# Fitting a minibinder to a Halomonas antitoxin

The surface our binder covers is a stretch of helices and neighbouring loops, where acidic side chains lie beside aliphatic and aromatic ones. It belongs to an MbcA/ParS/Xre antitoxin family protein from an unclassified Halomonas.

Here is the target: MLSSTAPITEVDEKPAAVVLGDAVASAASDLGLSQEEVKAIIGRHRTSTSRTGIAPGSKAGELSLLLVRTHRALGSIVGWDVELMRHWIDTPNTGLGGDRPRHLLRAVEGMTRVVHYLEDTQARP

And here is our starting binder, a helical design of 63 residues: MSKKERLKRLYLEAMKIFDDFFEEILKYLGPSGRKAVEKIFVAKKGAMWNIYINILKDVRKKE

This is the structural model for those sequences.
């Protein structure tokens, strides 16, 4: 018997919402996104997401996962160099219709285009 | 300074100089001319990024 009082999910008991909130905060910091930009990306949250997190099944949660995927894909491409991440985010890109990725992240269609672009680039040999 | 860091510095400086040149050229153009030149600059910056990233990938493969 492992332990009669141990929770069945003893390992990594953080609520999923807190894990996602932490991931968004880390992504925003690395990508150089302001708090105002993060609000525009994941919705109109008046309360801080740092304590309660972001519910994964919510609209904000879906948008948050796209931002986290963006961060992970871009990080992989640039070897996790924050300066290069921020440079790319601000640089108009022909593959994205000539727009800055930072501006595209403000709508779900734009975020999806950015994620797919980066994941396709990441997959190239 | 490592070779990898030197390459990064030169790339970022080149992009900054390129942006400054672009901003100066815009002062001589009307709205349609600005749009045409902007497309060219965006494409050239994309090419420079691609070259740099491919080199960076090769450097990482070598450790």
């Amino acid at each position: 018997m492992l332990s009669s009082t141990a929770p069945i999910t003893e390992v990594d008991e953080k609520p999923a919402a807190v894990v996602l909130g932490d991931a968004v905060a880390s992504a925003a910091s690395d990508l150089g996104l302001s708090q105002e930009e993060v609000k525009a990306i994941i919705g109109r949250h008046r309360t801080s997401t740092s304590r309660t997190g972001i519910a994964p099944g919510s609209k904000a949660g879906e948008l948050s996962l796209l931002l986290v995927r963006t961060h992970r894909a871009l990080g992989s491409i640039v070897g996790w160099d924050v300066e290069l991440m921020r440079h790319w985010i601000d640089t108009p890109n022909t593959g994205l219709g000539g727009d800055r990725p930072r501006h595209l992240l403000r709508a779900v269609e734009g975020m999806t285009r950015v994620v797919h672009y980066l994941e396709d680039t990441q997959a190239r040999p | 300074m490592s070779k990898k860091e030197r390459l990064k510095r030169l790339y970022l400086e080149a992009m900054k100089i390129f942006d400054d040149f672009f901003e100066e050229i815009l002062k001589y153009l009307g709205p349609s001319g600005r749009k045409a030149v902007e497309k060219i600059f965006v494409a050239k910056k994309g090419a420079m990024w691609n070259i740099y990233i491919n080199i960076l990938k090769d450097v990482r493969k070598k450790e």

All the structures and binding effects that follow are predicted, not measured.

At the outset, the binder's first helix faces the target's Asp81, Glu83, Leu84 and His87. Its second helix runs from the target's Pro92 loop across to Ile77. In each round, a script mutates the current lead, the best design so far.

## Round 1: K8T, R9H, R60L

We begin with K8T, R9H and R60L, and predicted affinity is far lower. In the starting binder, Lys8 forms salt bridges with target Asp81 and Glu83, Arg9 pairs with Glu83, and Arg60 hydrogen-bonds to the target's Ile77 backbone. The variant has no reliable pose, but removing positive charge opposite an acidic patch is a plausible cause. We keep the starting design.

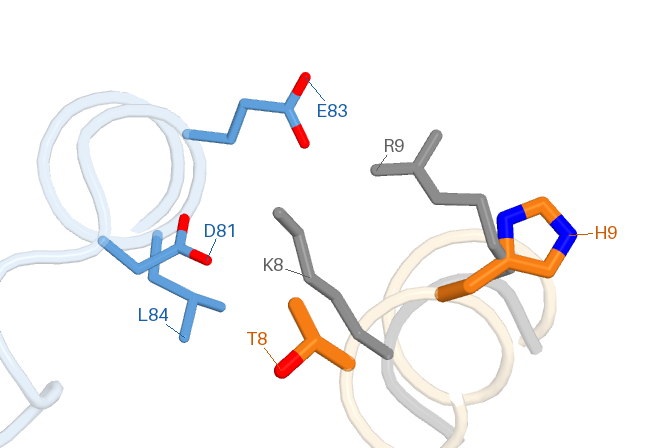
K8T and R9H beside target Asp81, Glu83 and Leu84, with old side chains gray, new ones orange and target residues blue. Only one of the repeated predictions is pictured each time, with dashes for its possible hydrogen bonds; the text follows the consensus of the predictions, so the two can differ.

## Round 2: K4R, V42I, R60M

Together, K4R, V42I and R60M are expected to help. Binder Arg4 hydrogen-bonds to the backbone of target Gly79, where lysine had no steady partner. Ile42 covers target Pro92, Asn93 and Thr94 as valine did, with an extra carbon. Met60 trades arginine's backbone bond for packing against Gly79, and binder Leu56 now meets target Val78. Any of these could contribute, and this becomes the current lead.

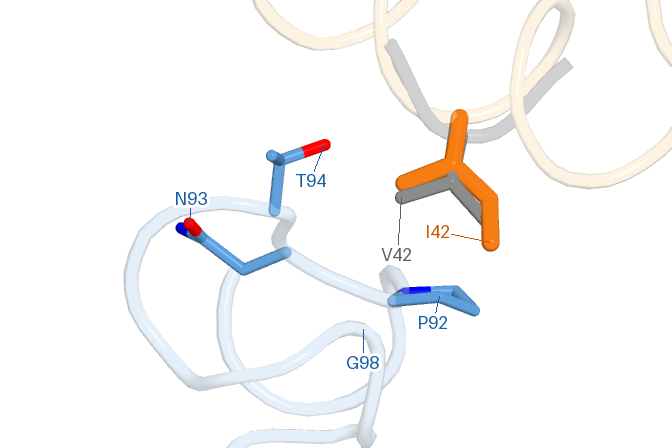
V42I beside target Pro92, Asn93 and Thr94.

## Round 3: R9K, Y11F, Y52I

With R9K, Y11F and Y52I, the binder underperforms in silico. Lys9 keeps the charge but loses the salt bridge to target Glu83. Phe11, lacking tyrosine's hydroxyl, gives up the hydrogen bond to target His87 and rests on Leu84 instead, while Ile52 loses touch with Leu84. A new bond from binder Trp49 to His87 apparently cannot compensate, so the current lead stays.

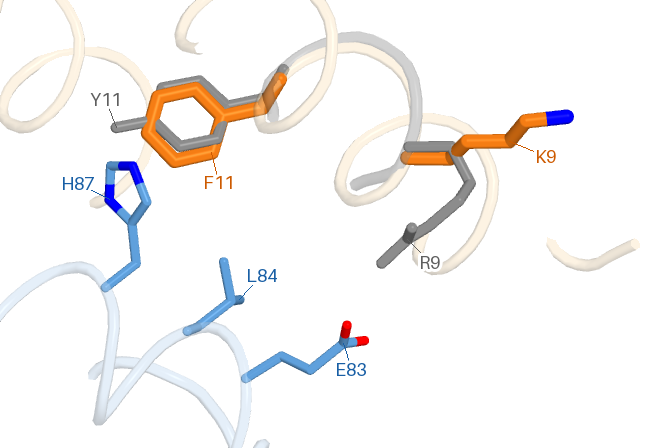
Y11F and R9K near target Glu83, Leu84 and His87.

## Round 4: I42A, K45Q, Y52M

I42A, K45Q and Y52M make the design much less likely to bind, by the model. Of the target loop that isoleucine covered, little Ala42 reaches only Pro92, and flexible Met52 loses target Leu84. Binder Gln45 does settle against target Thr91, but the lost packing probably outweighs that. None is kept.

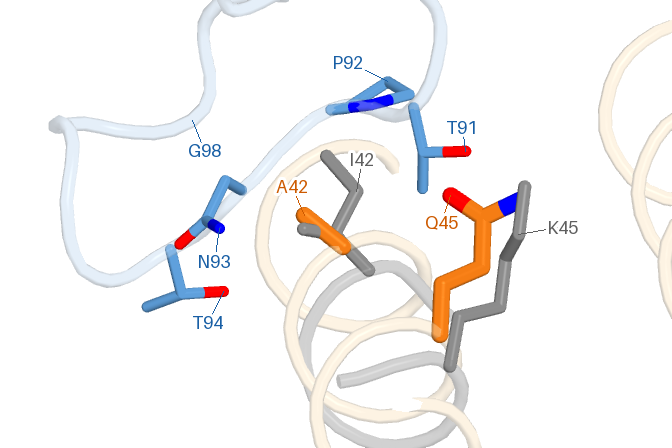
I42A and K45Q along target Thr91 to Thr94.

## Round 5: Y11H, M15Q, I42L

Next come Y11H, M15Q and I42L, which are expected to hurt badly. Binder Tyr11 and Met15 both lay against target His87, and their replacements are more polar. Leucine also changes the branching that faced the target's Pro92 loop. The model cannot place this variant with confidence, so these remain suspects, and we set it aside.

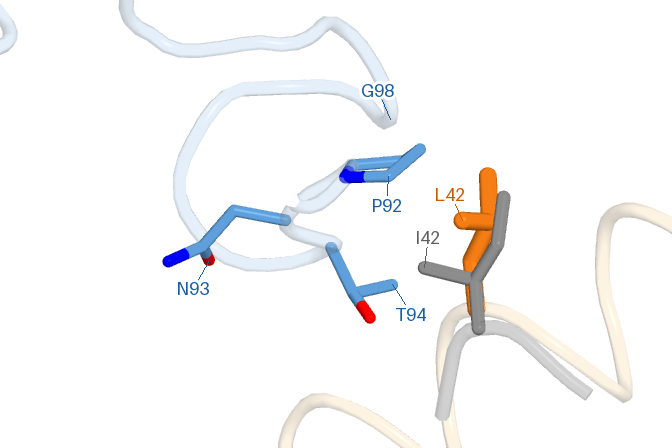
I42L with target Pro92, Asn93 and Thr94.

## Round 6: G46T, N54E

Predicted affinity is higher with G46T and N54E. Binder Gly46 had no side chain to offer, whereas threonine both packs against target Thr94 and hydrogen-bonds to its backbone. Loops often leave backbone groups free for just such a small polar partner. Binder position 54 makes no lasting contact before or after, so Thr46 is the likelier contributor, though it is not tested alone. Both mutations join the current lead.

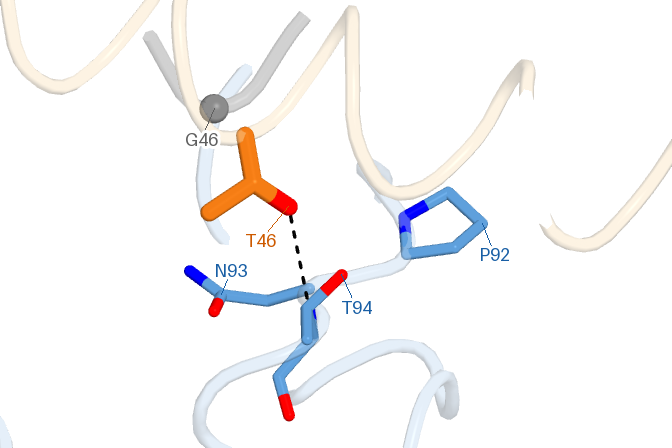
G46T next to target Pro92, Asn93 and Thr94.

## Round 7: Y11W, M15F, E54I

Y11W, M15F and E54I leave predicted affinity about the same. Binder Trp11 still leans on target His87 but loses the hydrogen bond, while Trp49 gains one there. Phe15 keeps His87 and extends to target Thr91, and Ile54 stays out of contact. Bonds to the target backbone at Gly79 and Pro125 disappear. Gains and losses seem to cancel, and the current lead stands.

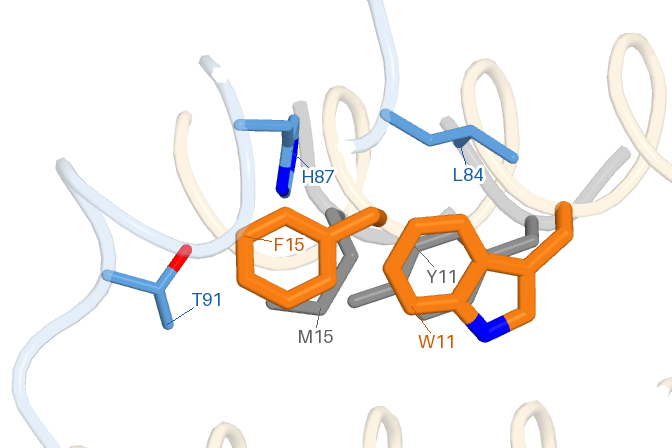
M15F and Y11W around target Leu84, His87 and Thr91.

## Round 8: K8R, L12M, M15D

The variant carrying K8R, L12M and M15D underperforms heavily in silico. Binder Arg8 preserves the salt bridges, and Met12 touches target Glu83 and His87 as leucine did. Asp15, however, only grazes His87, and binder Lys57 loses its bond to target Pro125. A carboxylate may be costly where methionine used to pack, especially near an acidic surface. We discard all three.

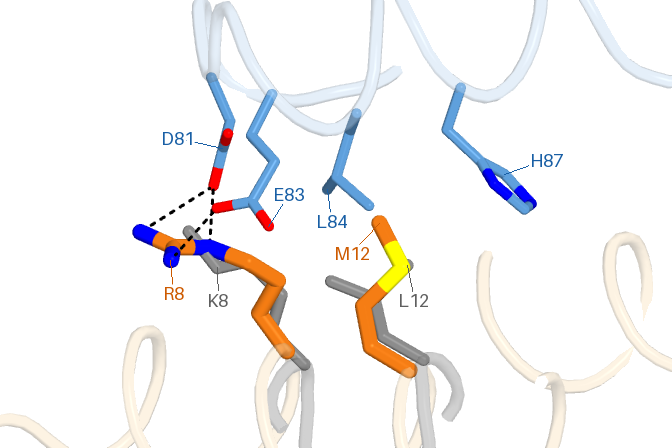
K8R and L12M facing target Asp81, Glu83, Leu84 and His87.

## Round 9: K8R, R9K, T46I

By the model, K8R, R9K and T46I make binding far less likely. No dependable pose emerges, although the binder keeps its charges opposite target Asp81 and Glu83. Isoleucine lacks the hydroxyl that suited Thr46 to the target's Thr94 backbone, and Lys9 failed to hold its salt bridge earlier. Either could matter, and the current lead is unchanged.

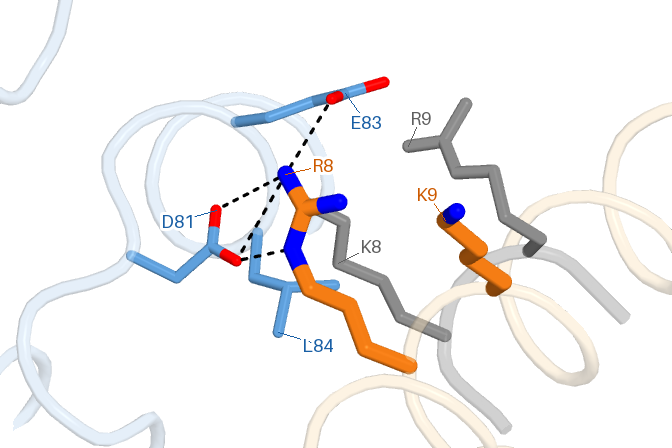
K8R and R9K opposite target Asp81, Glu83 and Leu84.

## Round 10: L12F, L29V, Y52F

With L12F, L29V and Y52F, the binder outperforms the current lead in silico. Phe12 keeps leucine's contacts with target Glu83 and His87 and adds Leu84. Phe52 holds Leu84 without a hydroxyl, and binder Trp49 joins in, although Met15 leaves His87. Val29 sits in a binder loop with no steady target contact. An aromatic cluster around the target's leucine may explain the gain, and we carry all three forward.

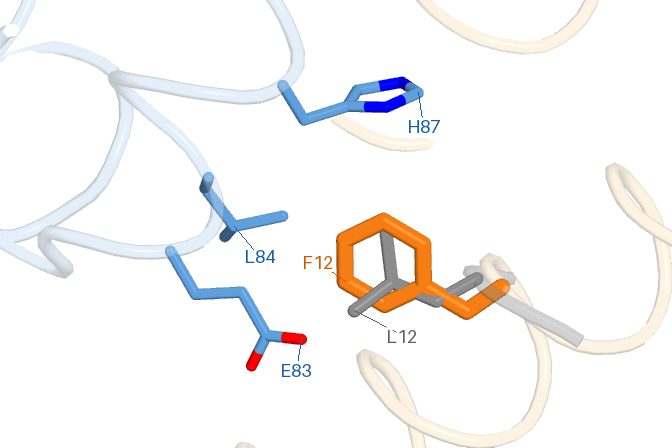
L12F beside target Glu83, Leu84 and His87.

## Round 11: K45R, K57I

The pair K45R and K57I is expected to hurt. Binder Arg45 rests against target Thr91, which lysine only brushed. But Lys57 hydrogen-bonded to the backbone of Arg124 and Pro125 at the target's end, something isoleucine's side chain cannot do. That loss probably dominates, and both lysines stay.

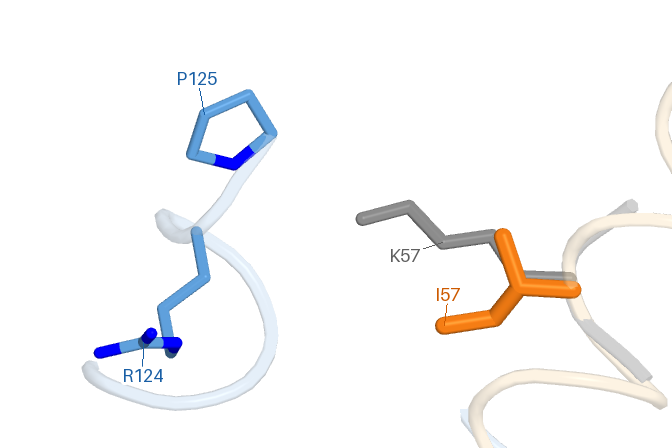
K57I near target Arg124 and Pro125.

## Round 12: Y11F, L56I

For Y11F and L56I, predicted affinity is lower. Once again binder Phe11 exchanges target His87 for Leu84. Ile56, branched closer to the backbone than leucine, loses target Val78 and only skims Ile77, while binder Lys57 lets go of target Pro125. Both hydrogen bonding and fit may suffer, so we retain the current lead.

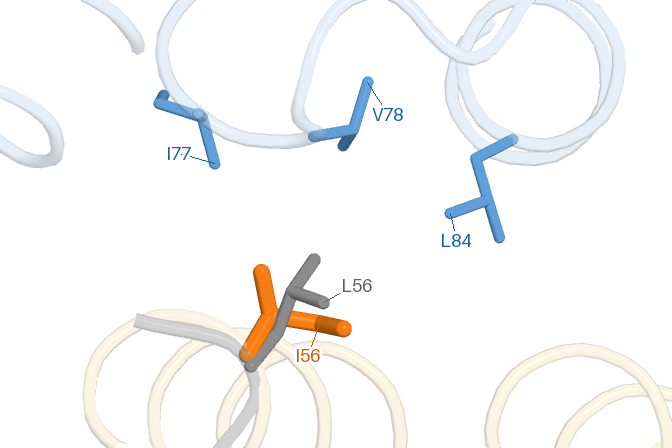
L56I with target Ile77, Val78 and Leu84.

## Round 13: K8H, T46Y

After K8H and T46Y, the design is far less likely to bind, by the model. With no trustworthy pose, we reason from the old contacts. Histidine is short and mostly neutral, a poor substitute for lysine at target Asp81 and Glu83. Tyrosine may be too bulky for threonine's place against target Thr94. Neither is adopted.

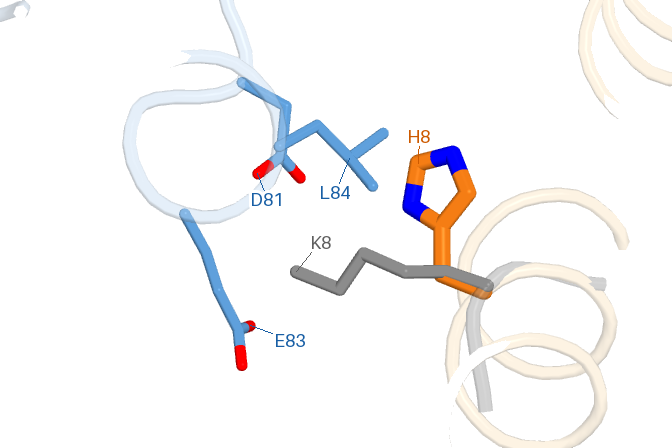
K8H, laid onto the earlier design's pose, by target Asp81, Glu83 and Leu84.

## Round 14: R4Y, F12S, T46N

R4Y, F12S and T46N are expected to hurt severely, and the binder's placement becomes uncertain. Tyrosine replaces the arginine that reached target Gly79, and serine removes the ring covering target Leu84 and His87. Asparagine can hydrogen-bond, but perhaps not with threonine's geometry at target Thr94. We cannot separate these effects, and the current lead remains.

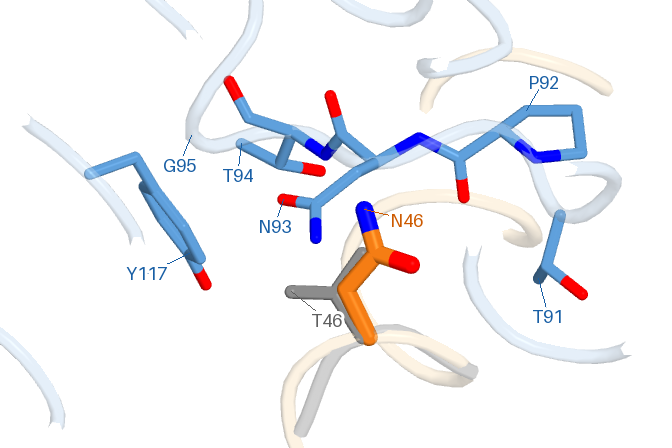
T46N, overlaid on the earlier design's pose, near target Thr91 to Gly95 and Tyr117.

## Round 15: R4M, K8F, N50D

Predicted affinity is much lower for R4M, K8F and N50D, and the model finds no convincing arrangement. The binder loses the side chains that bonded to target Gly79, Asp81 and Glu83, and gains an acid where Asn50 lightly touched target Tyr117. Each mutation makes it less positive, which plausibly suits this acidic site poorly. We keep none.

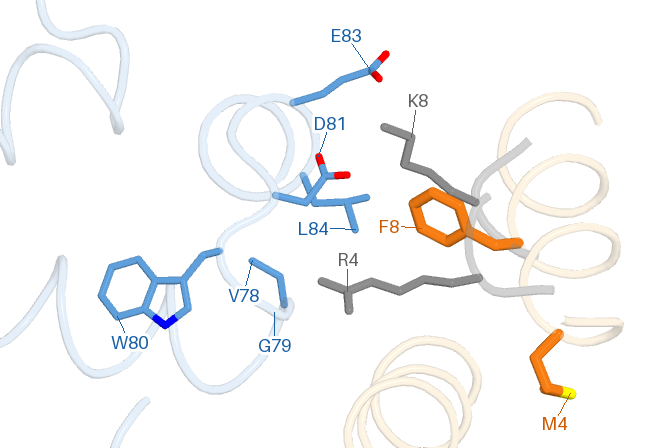
K8F and R4M, placed on the earlier design's pose, near target Gly79, Asp81, Glu83 and Leu84.

## Round 16: R4M, I42A, F52W

The combination of R4M, I42A and F52W underperforms by a wide margin in silico. Binder Met4 loses the bond to target Gly79, Ala42 keeps target Pro92 but loses Asn93, and Thr46 no longer packs against target Thr94. Trp52 still meets target Leu84, so the other two mutations look more suspect. The current lead holds.

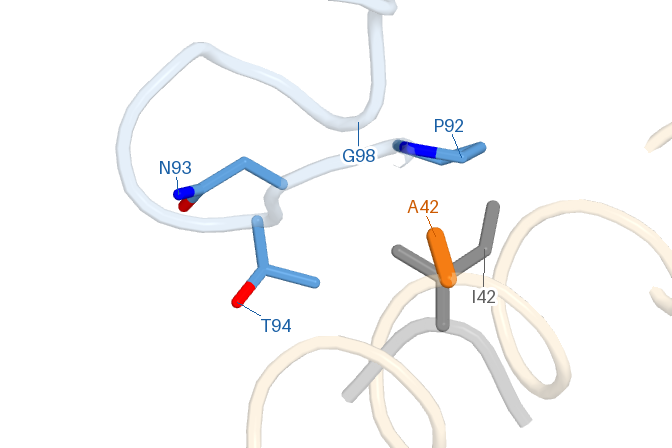
I42A beside target Pro92, Asn93 and Thr94.

## The resulting design

The best design overall comes from round 10, and its predicted affinity is far higher than the starting binder's. It carries K4R, L12F, L29V, V42I, G46T, Y52F, N54E and R60M.

Here is its sequence: MSKRERLKRLYFEAMKIFDDFFEEILKYVGPSGRKAVEKIFIAKKTAMWNIFIEILKDVMKKE

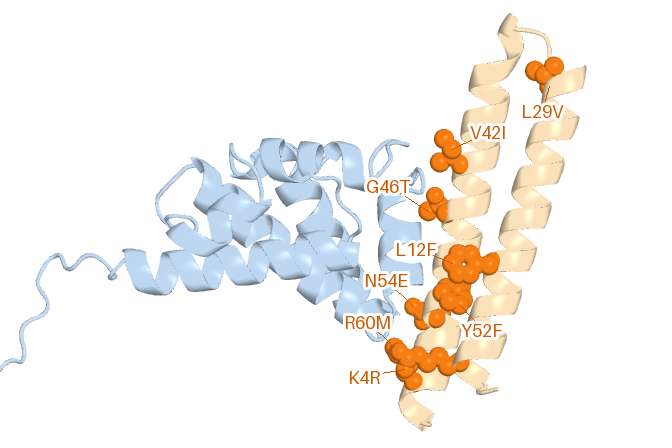
The final complex, with the target pale blue, the binder pale orange and side chains that differ from the start as orange spheres.

## What this target wants

Because the mutations came in groups, our lessons about single positions are inferences. On the binder's first helix, the predictions favor a long, positive side chain at position 8 for target Asp81 and Glu83, arginine at 4 for the Gly79 backbone, and tyrosine at 11 for His87.

In the centre, they favor aromatic rings at binder positions 12, 49 and 52 around target Leu84, with Trp49 also touching Val78, His87 and Trp88. Binder Ile53, Leu56 and Met60 extend this nonpolar face over target Ile77, Val78 and Gly79, though Trp49 and Ile53 are never varied.

At the edges, they favor binder Ile42 against target Pro92 and Asn93, a small hydroxyl-bearing Thr46 at target Thr94, and Lys57 reaching the backbone at the target's end.

By these predictions, we should avoid stripping positive charge opposite the acidic patch, shrinking binder positions 12 or 42, making 15 polar, or giving up the ring at 52 or the threonine at 46.